Side-chain swaps in a minibinder against a bacterial winged helix-turn-helix transcriptional regulator

Target, the regulator: MKPSPSTEDGLAWAPDPNATMGSLTGTLSSLLRIPFEAQASRVYKALATSGYPEIREAHGAVFRHLPLVGASVSDLARRAGMAKQSMGYLVDSLVSLGYLEIRKDPSDRRVNIVQMSPKGIEMMRIATDIGKRIENEWAERMGVVEMGSLRALLKLLASSIPDLANADADPETRPPADVSSN

Starting binder, 69 residues: RGSLFKSEAEMEEHFELLVEYVLSAADLSGDEDDEAEAREIVARLLPYFISTSPFDTSSLRALYRRAMS

Co-folded model of the target and the binder:
Amino acid sequence: MKPSPSTEDGLAWAPDPNATMGSLTGTLSSLLRIPFEAQASRVYKALATSGYPEIREAHGAVFRHLPLVGASVSDLARRAGMAKQSMGYLVDSLVSLGYLEIRKDPSDRRVNIVQMSPKGIEMMRIATDIGKRIENEWAERMGVVEMGSLRALLKLLASSIPDLANADADPETRPPADVSSN
Amino acid sequence: RGSLFKSEAEMEEHFELLVEYVLSAADLSGDEDDEAEAREIVARLLPYFISTSPFDTSSLRALYRRAMS
Repeated sequence: MKPSPSTEDGLAWAPDPNATMGSLTGTLSSLLRIPFEAQASRVYKALATSGYPEIREAHGAVFRHLPLVGASVSDLARRAGMAKQSMGYLVDSLVSLGYLEIRKDPSDRRVNIVQMSPKGIEMMRIATDIGKRIENEWAERMGVVEMGSLRALLKLLASSIPDLANADADPETRPPADVSSN
Repeated sequence: RGSLFKSEAEMEEHFELLVEYVLSAADLSGDEDDEAEAREIVARLLPYFISTSPFDTSSLRALYRRAMS
């Protein structure tokens, strides 16, 4: 419990030391980030005891953004919103640990394509199972019906985002074409 | 002409592992929408692998048919 200063001290009001610039729930992004980070933290901790002790939460930037068919480091960095050098460091670490493979693009041998290795795909399957177990645990606490409604609303929200429909044509003037749901 | 894979067998293993990963993730939710999305993703993986393969692709089509049945 954090004590609150009294108004008798004049300027003594202090913010809750557990509140961060990003934890304030006045925005949707803060509400989404809290459960996302809580689940991610638990998944990576559980991976460490499930045979993958080298995997760190920072590696998640790779796994979340790497296309199923692979991508160059520069494309992956752009997808993740990271500098190419920072992404390159993560990719090199995961290659050395055997979770990623790098292969030359047959259409342009100057380009390297990053792909998941079989070990990496196995790790992702286990991570997904862990994430589902955590979701079920949360459903037991908040309600199974409520969790199902939350999932449906998040899918509805995602389908309503305009940049997902026809980004090629003219992203500033192209609204999403079919943003309906039940 | 080159390939991302060293052999037909390596390509087939990679395709099969991706298909299994995508489909099993959808099964965990039990949601028909997730299942439909996963099947659409797999349906697009097949022509990508076929179009980029210098190897015979009959085994990819067989793997796809079995997984989607």

The site spanned the target's Leu68–Val69 loop, strand residues including Arg103 and Gln115, and a helical surface from Pro118 to Lys132, with Arg151 and Lys155 at its edge. The binder covered it with its N-terminal loop and first two helices. All structures and outcomes here came from models, and none was checked by experiment. Each trial was compared with the parent, meaning the best design up to that point.

Trial 1. The swap p.Leu4Arg changed an N-terminal loop residue that lay against the target's Arg103, Pro106 and Ile113 and hydrogen-bonded to Arg103 through its backbone. Predicted affinity rose, and this became the parent. Arg4 kept those contacts and added hydrogen bonds to the target's Gln115 and Val69 backbone. Its long stem probably stood in for leucine while its guanidinium group reached polar partners.

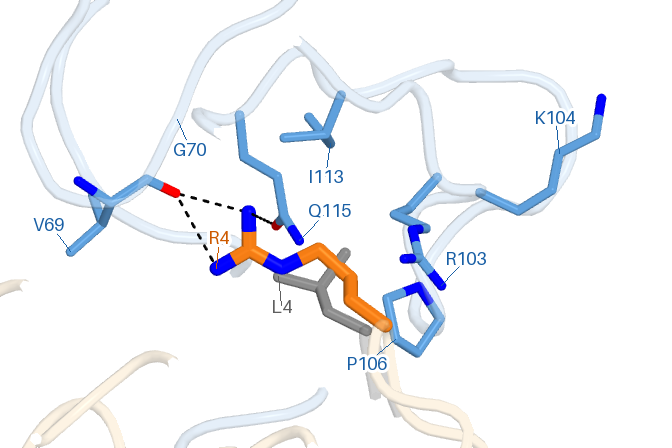
Position 4 with the old leucine in gray, the new arginine in orange, and target residues including Val69, Arg103 and Gln115 in blue. Throughout, dashed lines are the polar contacts of just the one model drawn; the text goes by what most predictions agree on, which may be fewer bonds.

Trial 2. In helix 1, p.Ser24Asn replaced a serine that only grazed the target's Arg125. The ranking was essentially unchanged, so the parent stayed. Asn24 formed a hydrogen bond to the target's Asp129, but an exposed bond may do little more than repay the cost of displacing water.

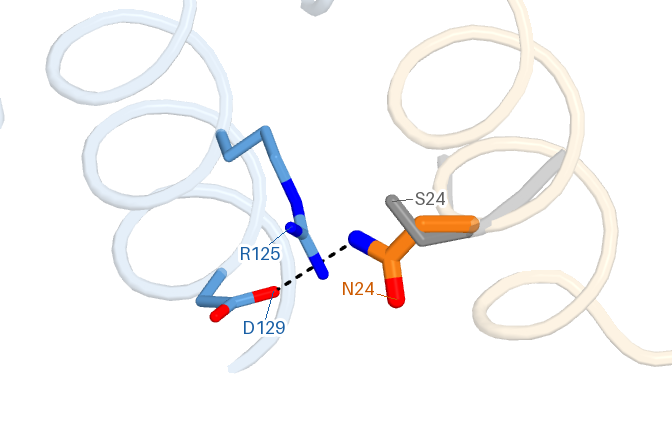
The p.Ser24Asn swap beside the target's Arg125 and Asp129.

Trial 3. The same serine, at the fringe of the target's Arg125, was changed by p.Ser24His. This design was superior by the score and was carried forward. His24 hydrogen-bonded to the target's Asp129, as asparagine had, and also rested against Arg125. That extra packing by the ring was the likely difference.

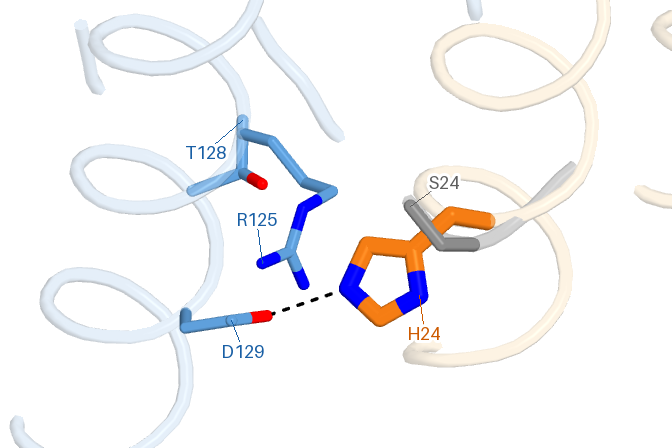
The p.Ser24His swap with the target's Arg125, Thr128 and Asp129.

Trial 4. Over in helix 3, p.Ser59Gly removed a side chain that had no lasting contact with the target. The design ranked level with the parent and was not kept. Gly59 also stayed clear of the target, consistent with a position outside the interface.

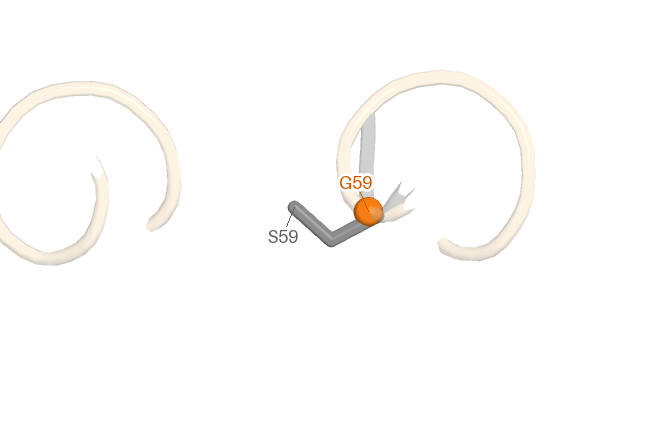
The p.Ser59Gly swap, with no target residue near enough to draw.

Trial 5. Three swaps came together in p.Leu18Val/p.Tyr21Leu/p.Arg44Trp. In helix 1, Leu18 had touched the target's Leu68 and Ile121, and Tyr21 its Met124 and Arg125, while Arg44 in helix 2 had no steady partner. The combination ranked lower. Val18 no longer reached Ile121, Leu21 added it to the tyrosine's contacts, and Trp44 met the target's Val69, Thr173 and Pro176. Shrinking two central side chains may have outweighed the new packing, though no swap was isolated.

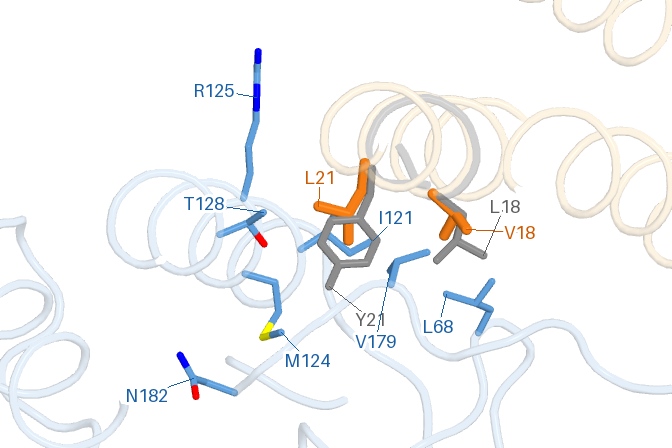
The p.Leu18Val and p.Tyr21Leu swaps near the target's Leu68, Ile121, Met124 and Arg125.

Trial 6. With p.Arg4Tyr, a ring replaced the arginine that linked the target's Val69, Arg103 and Gln115. Predicted affinity fell. Tyr4 touched only the target's Pro106, the binder shifted, and its Glu10 lost a salt bridge to Arg103. A rigid ring apparently could not follow the arginine's path.

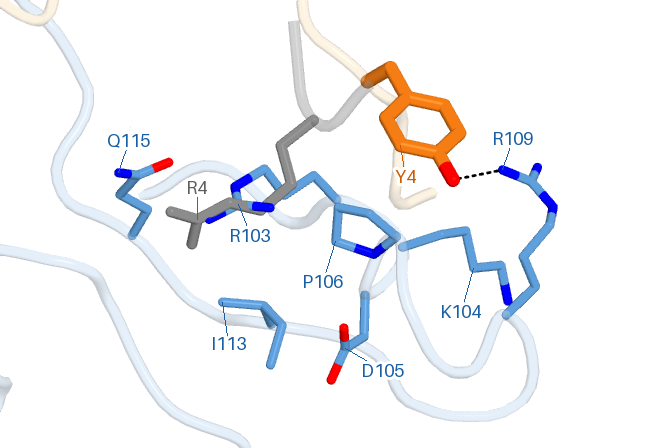
The p.Arg4Tyr swap among target residues including Arg103, Pro106 and Gln115.

Trial 7. Next, p.His24Lys exchanged the histidine that lay on the target's Arg125 and bonded to Asp129. The result was far inferior by the score. Lys24 made a salt bridge with Asp129 but brought its positive charge close to Arg125. Repulsion and the lost ring packing probably outweighed the ion pair.

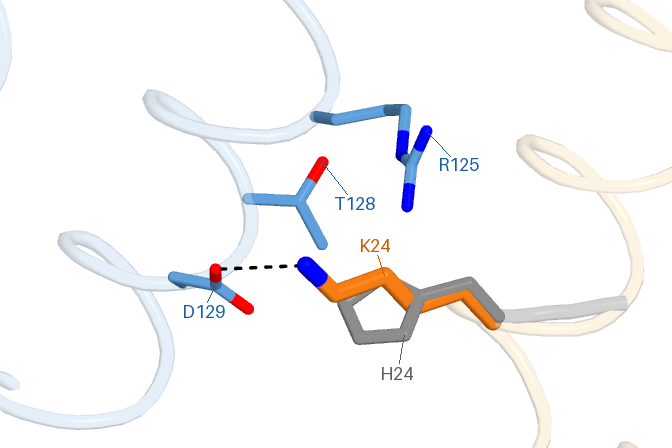
The p.His24Lys swap with the target's Arg125, Thr128 and Asp129.

Trial 8. In the N-terminal loop, p.Phe5Leu altered a residue that merely brushed the target's Gln115. Predicted affinity dropped sharply. Leu5 had no steady contact, the binder moved, and its Arg4 lost the hydrogen bonds to Val69 and Arg103. Phe5's own target contact was too slight to explain this, so it may have held the loop in shape.

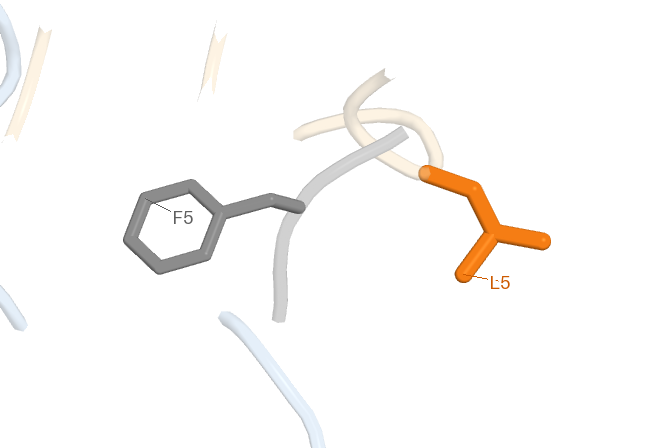
The p.Phe5Leu swap, with the old binder laid onto the new pose and no target residue close enough to show.

Trial 9. The set p.His24Asn/p.Ser29His/p.Arg44Phe changed the histidine contacting the target's Arg125 and Asp129, a helix 1 serine just reaching Arg151, and the unpartnered Arg44. It ranked far lower. His29 hydrogen-bonded to the target's Glu135 and Arg151, but Asn24 kept only faint contacts, Phe44 hardly met Val69, and the binder's Val22 left the target's Leu68. Given trials 2 and 3, losing His24 plausibly explained part of the fall.

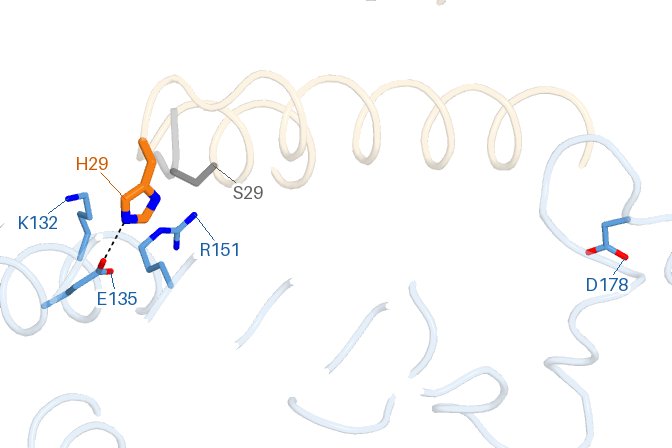
The p.Ser29His swap near the target's Lys132, Glu135 and Arg151.

Trial 10. The swap p.Lys6Ile removed a loop charge that sat near the target's similarly charged Arg103. By the score, this was much inferior to the parent. Ile6 packed against the target's Glu101 and Arg103, but the binder shifted and Arg4 again lost its bonds to Val69 and Arg103. Disturbing the loop seemingly cost more than any relief of repulsion gained.

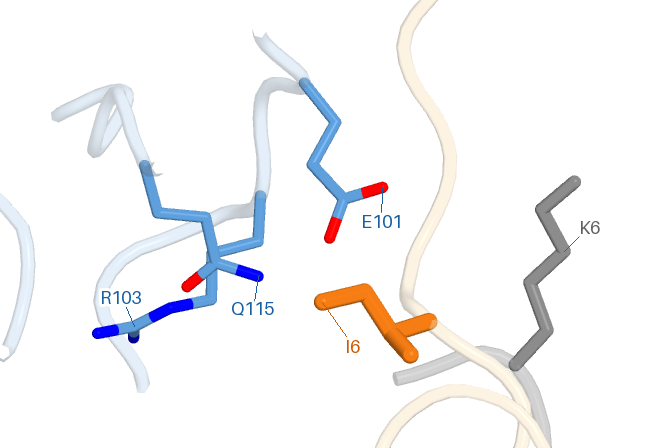
The p.Lys6Ile swap with the target's Glu101, Arg103 and Gln115.

Trial 11. With p.Leu18Phe, the residue against the target's Leu68 and Ile121 grew larger. The design ranked lower. Phe18 kept both contacts and reached the target's Met116, but the binder's Val22 came off Leu68 and its His14 traded Gln115 for other partners. The ring may have been too bulky for its neighbours to stay seated.

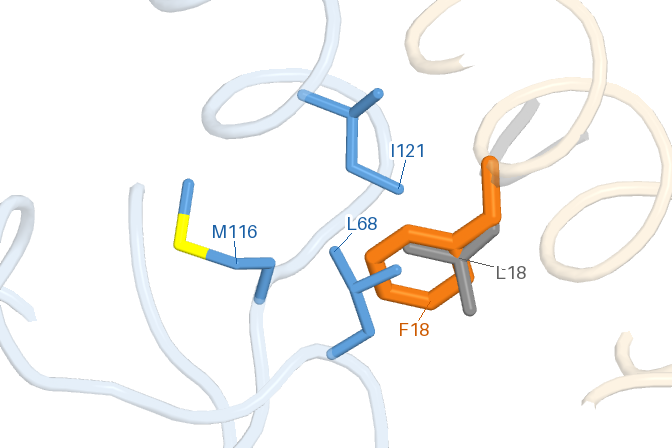
The p.Leu18Phe swap beside the target's Leu68, Met116 and Ile121.

Trial 12. In p.Lys6Glu/p.Tyr21Asn/p.Glu37Ala, the old lysine lay near the target's Arg103, the tyrosine covered Met124 and Arg125, and the helix 2 glutamate had no steady contact. Predicted affinity fell steeply. Glu6 scarcely touched Arg103 despite its opposite charge, and Ala37 stayed clear. Asn21 met Ile121 and bonded to the Arg125 backbone but lost Met124. The missing aromatic surface and the altered loop were both plausible causes.

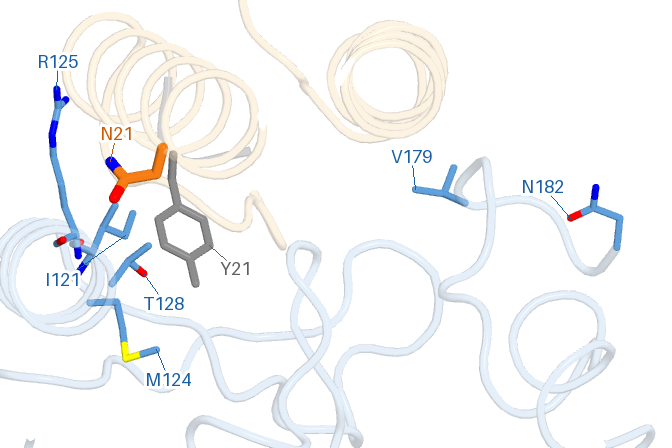
The p.Tyr21Asn swap near the target's Ile121, Met124 and Arg125.

Trial 13. The swap p.Leu18Met put an unbranched chain where leucine met the target's Leu68 and Ile121. It was inferior by the score. Met18 touched the same residues, so the contacts did not explain the loss. Methionine's greater flexibility may have made it costlier to fix in place.

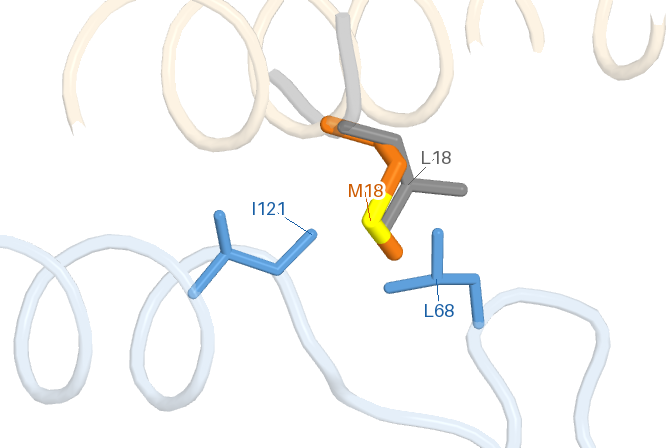
The p.Leu18Met swap with the target's Leu68 and Ile121.

Trial 14. The combination p.Arg4Lys/p.Glu13Gln/p.Tyr21Asn changed the arginine bonded to the target's Val69, Arg103 and Gln115, a helix 1 glutamate lying on Pro118, and the tyrosine over Met124 and Arg125. It ranked far below the parent. Lys4 kept the hydrogen bonds and Gln13 stayed on Pro118, but Asn21 again lost Met124 and the binder shifted. Sharing Asn21 with trial 12 made that swap a suspect, without isolating it.

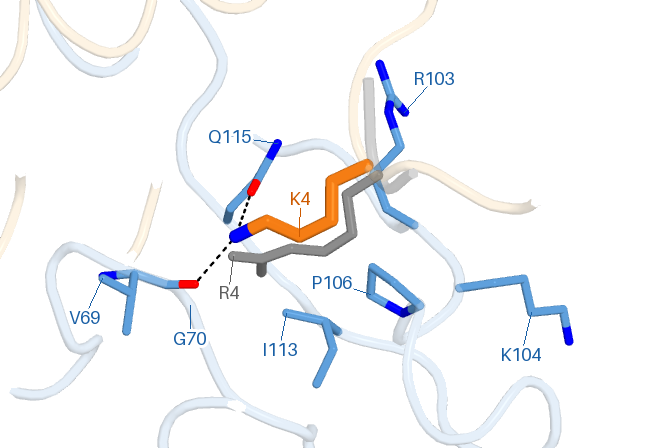
The p.Arg4Lys swap among target residues including Val69, Arg103 and Gln115.

Trial 15. In helix 1, p.His14Asp replaced a ring that rested on the target's Gln115. A large fall in predicted affinity followed. Asp14 touched the target's Pro118 and sat near its negative Glu101. The binder moved, and Arg4 lost its hold on Val69 and Arg103. Charge repulsion, together with the lost ring, probably unsettled this end of the interface.

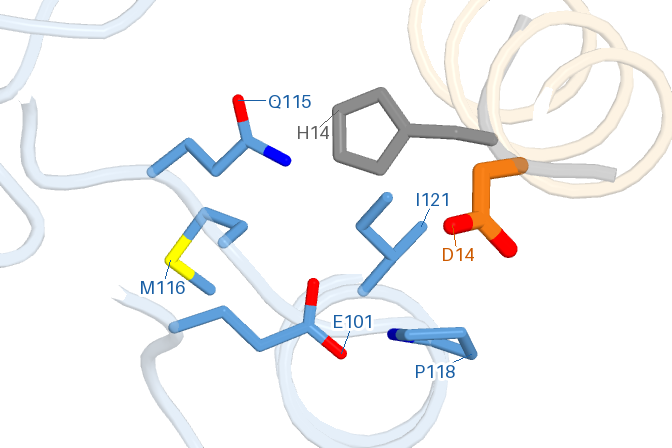
The p.His14Asp swap near the target's Glu101, Gln115 and Pro118.

Trial 16. In p.Pro47Asp/p.Tyr48Phe/p.Ser59Gly, only the helix 2 tyrosine had a steady target contact, with Val69. The design ranked higher and became the parent. Phe48 stayed on Val69, while Asp47 and Gly59 remained off the target. The binder's Tyr21 gained the target's Leu68, and Arg4 let go of Pro106. Gly59 alone had made little difference, which pointed toward the other swaps. Removing a proline may have relaxed helix 2, or phenylalanine may have suited the nonpolar valine better, but the two were never separated.

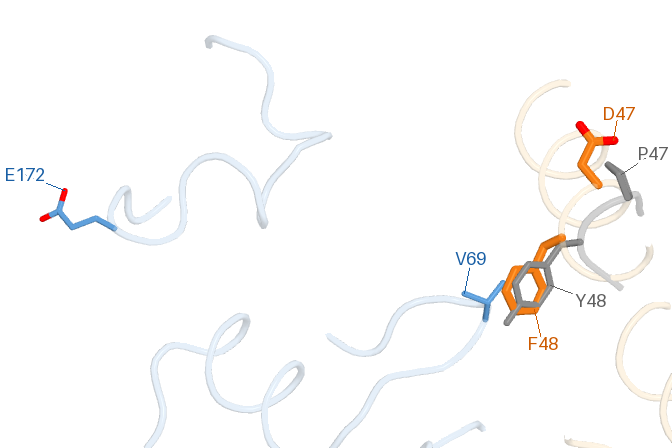
The p.Pro47Asp and p.Tyr48Phe swaps with the target's Val69 and Glu172.

The best design overall carried p.Leu4Arg/p.Ser24His/p.Pro47Asp/p.Tyr48Phe/p.Ser59Gly. It ranked far above the start, and its interface was predicted with confidence.

Final binder: RGSRFKSEAEMEEHFELLVEYVLHAADLSGDEDDEAEAREIVARLLDFFISTSPFDTSGLRALYRRAMS

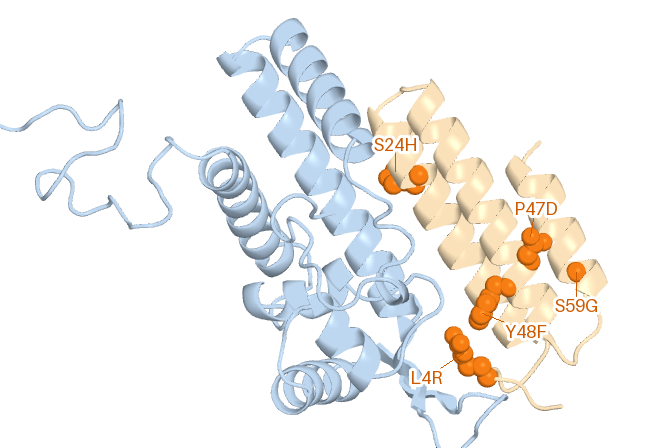
The final complex, with the target in pale blue, the binder in pale orange and the side chains changed from the start as orange spheres.

The predictions favored a nonpolar centre, with the binder's Leu17, Leu18, Tyr21, Val22, Leu45 and Phe48 covering the target's Leu68, Val69, Pro118, Ile121 and Met124. Leucine beat both phenylalanine and methionine at position 18. Every design lacking Tyr21 ranked lower, though each had other swaps too.

Around that centre, they favored side chains that both packed and hydrogen-bonded: Arg4 reaching the target's Val69 backbone and Gln115, and His24 spanning Arg125 and Asp129. The binder's Leu28 on Thr128 and Lys132, and its salt bridges from Glu10 to Arg103 and from Asp31 and Asp34 to the Arg151/Lys155 patch, were present at both start and finish but never varied.

The models argued against a positive charge at binder position 24, a negative one at 14, and a tyrosine at 4. They also favored leaving Phe5 and Lys6 alone, since the single swaps there displaced Arg4 even though neither residue made much contact with the target itself.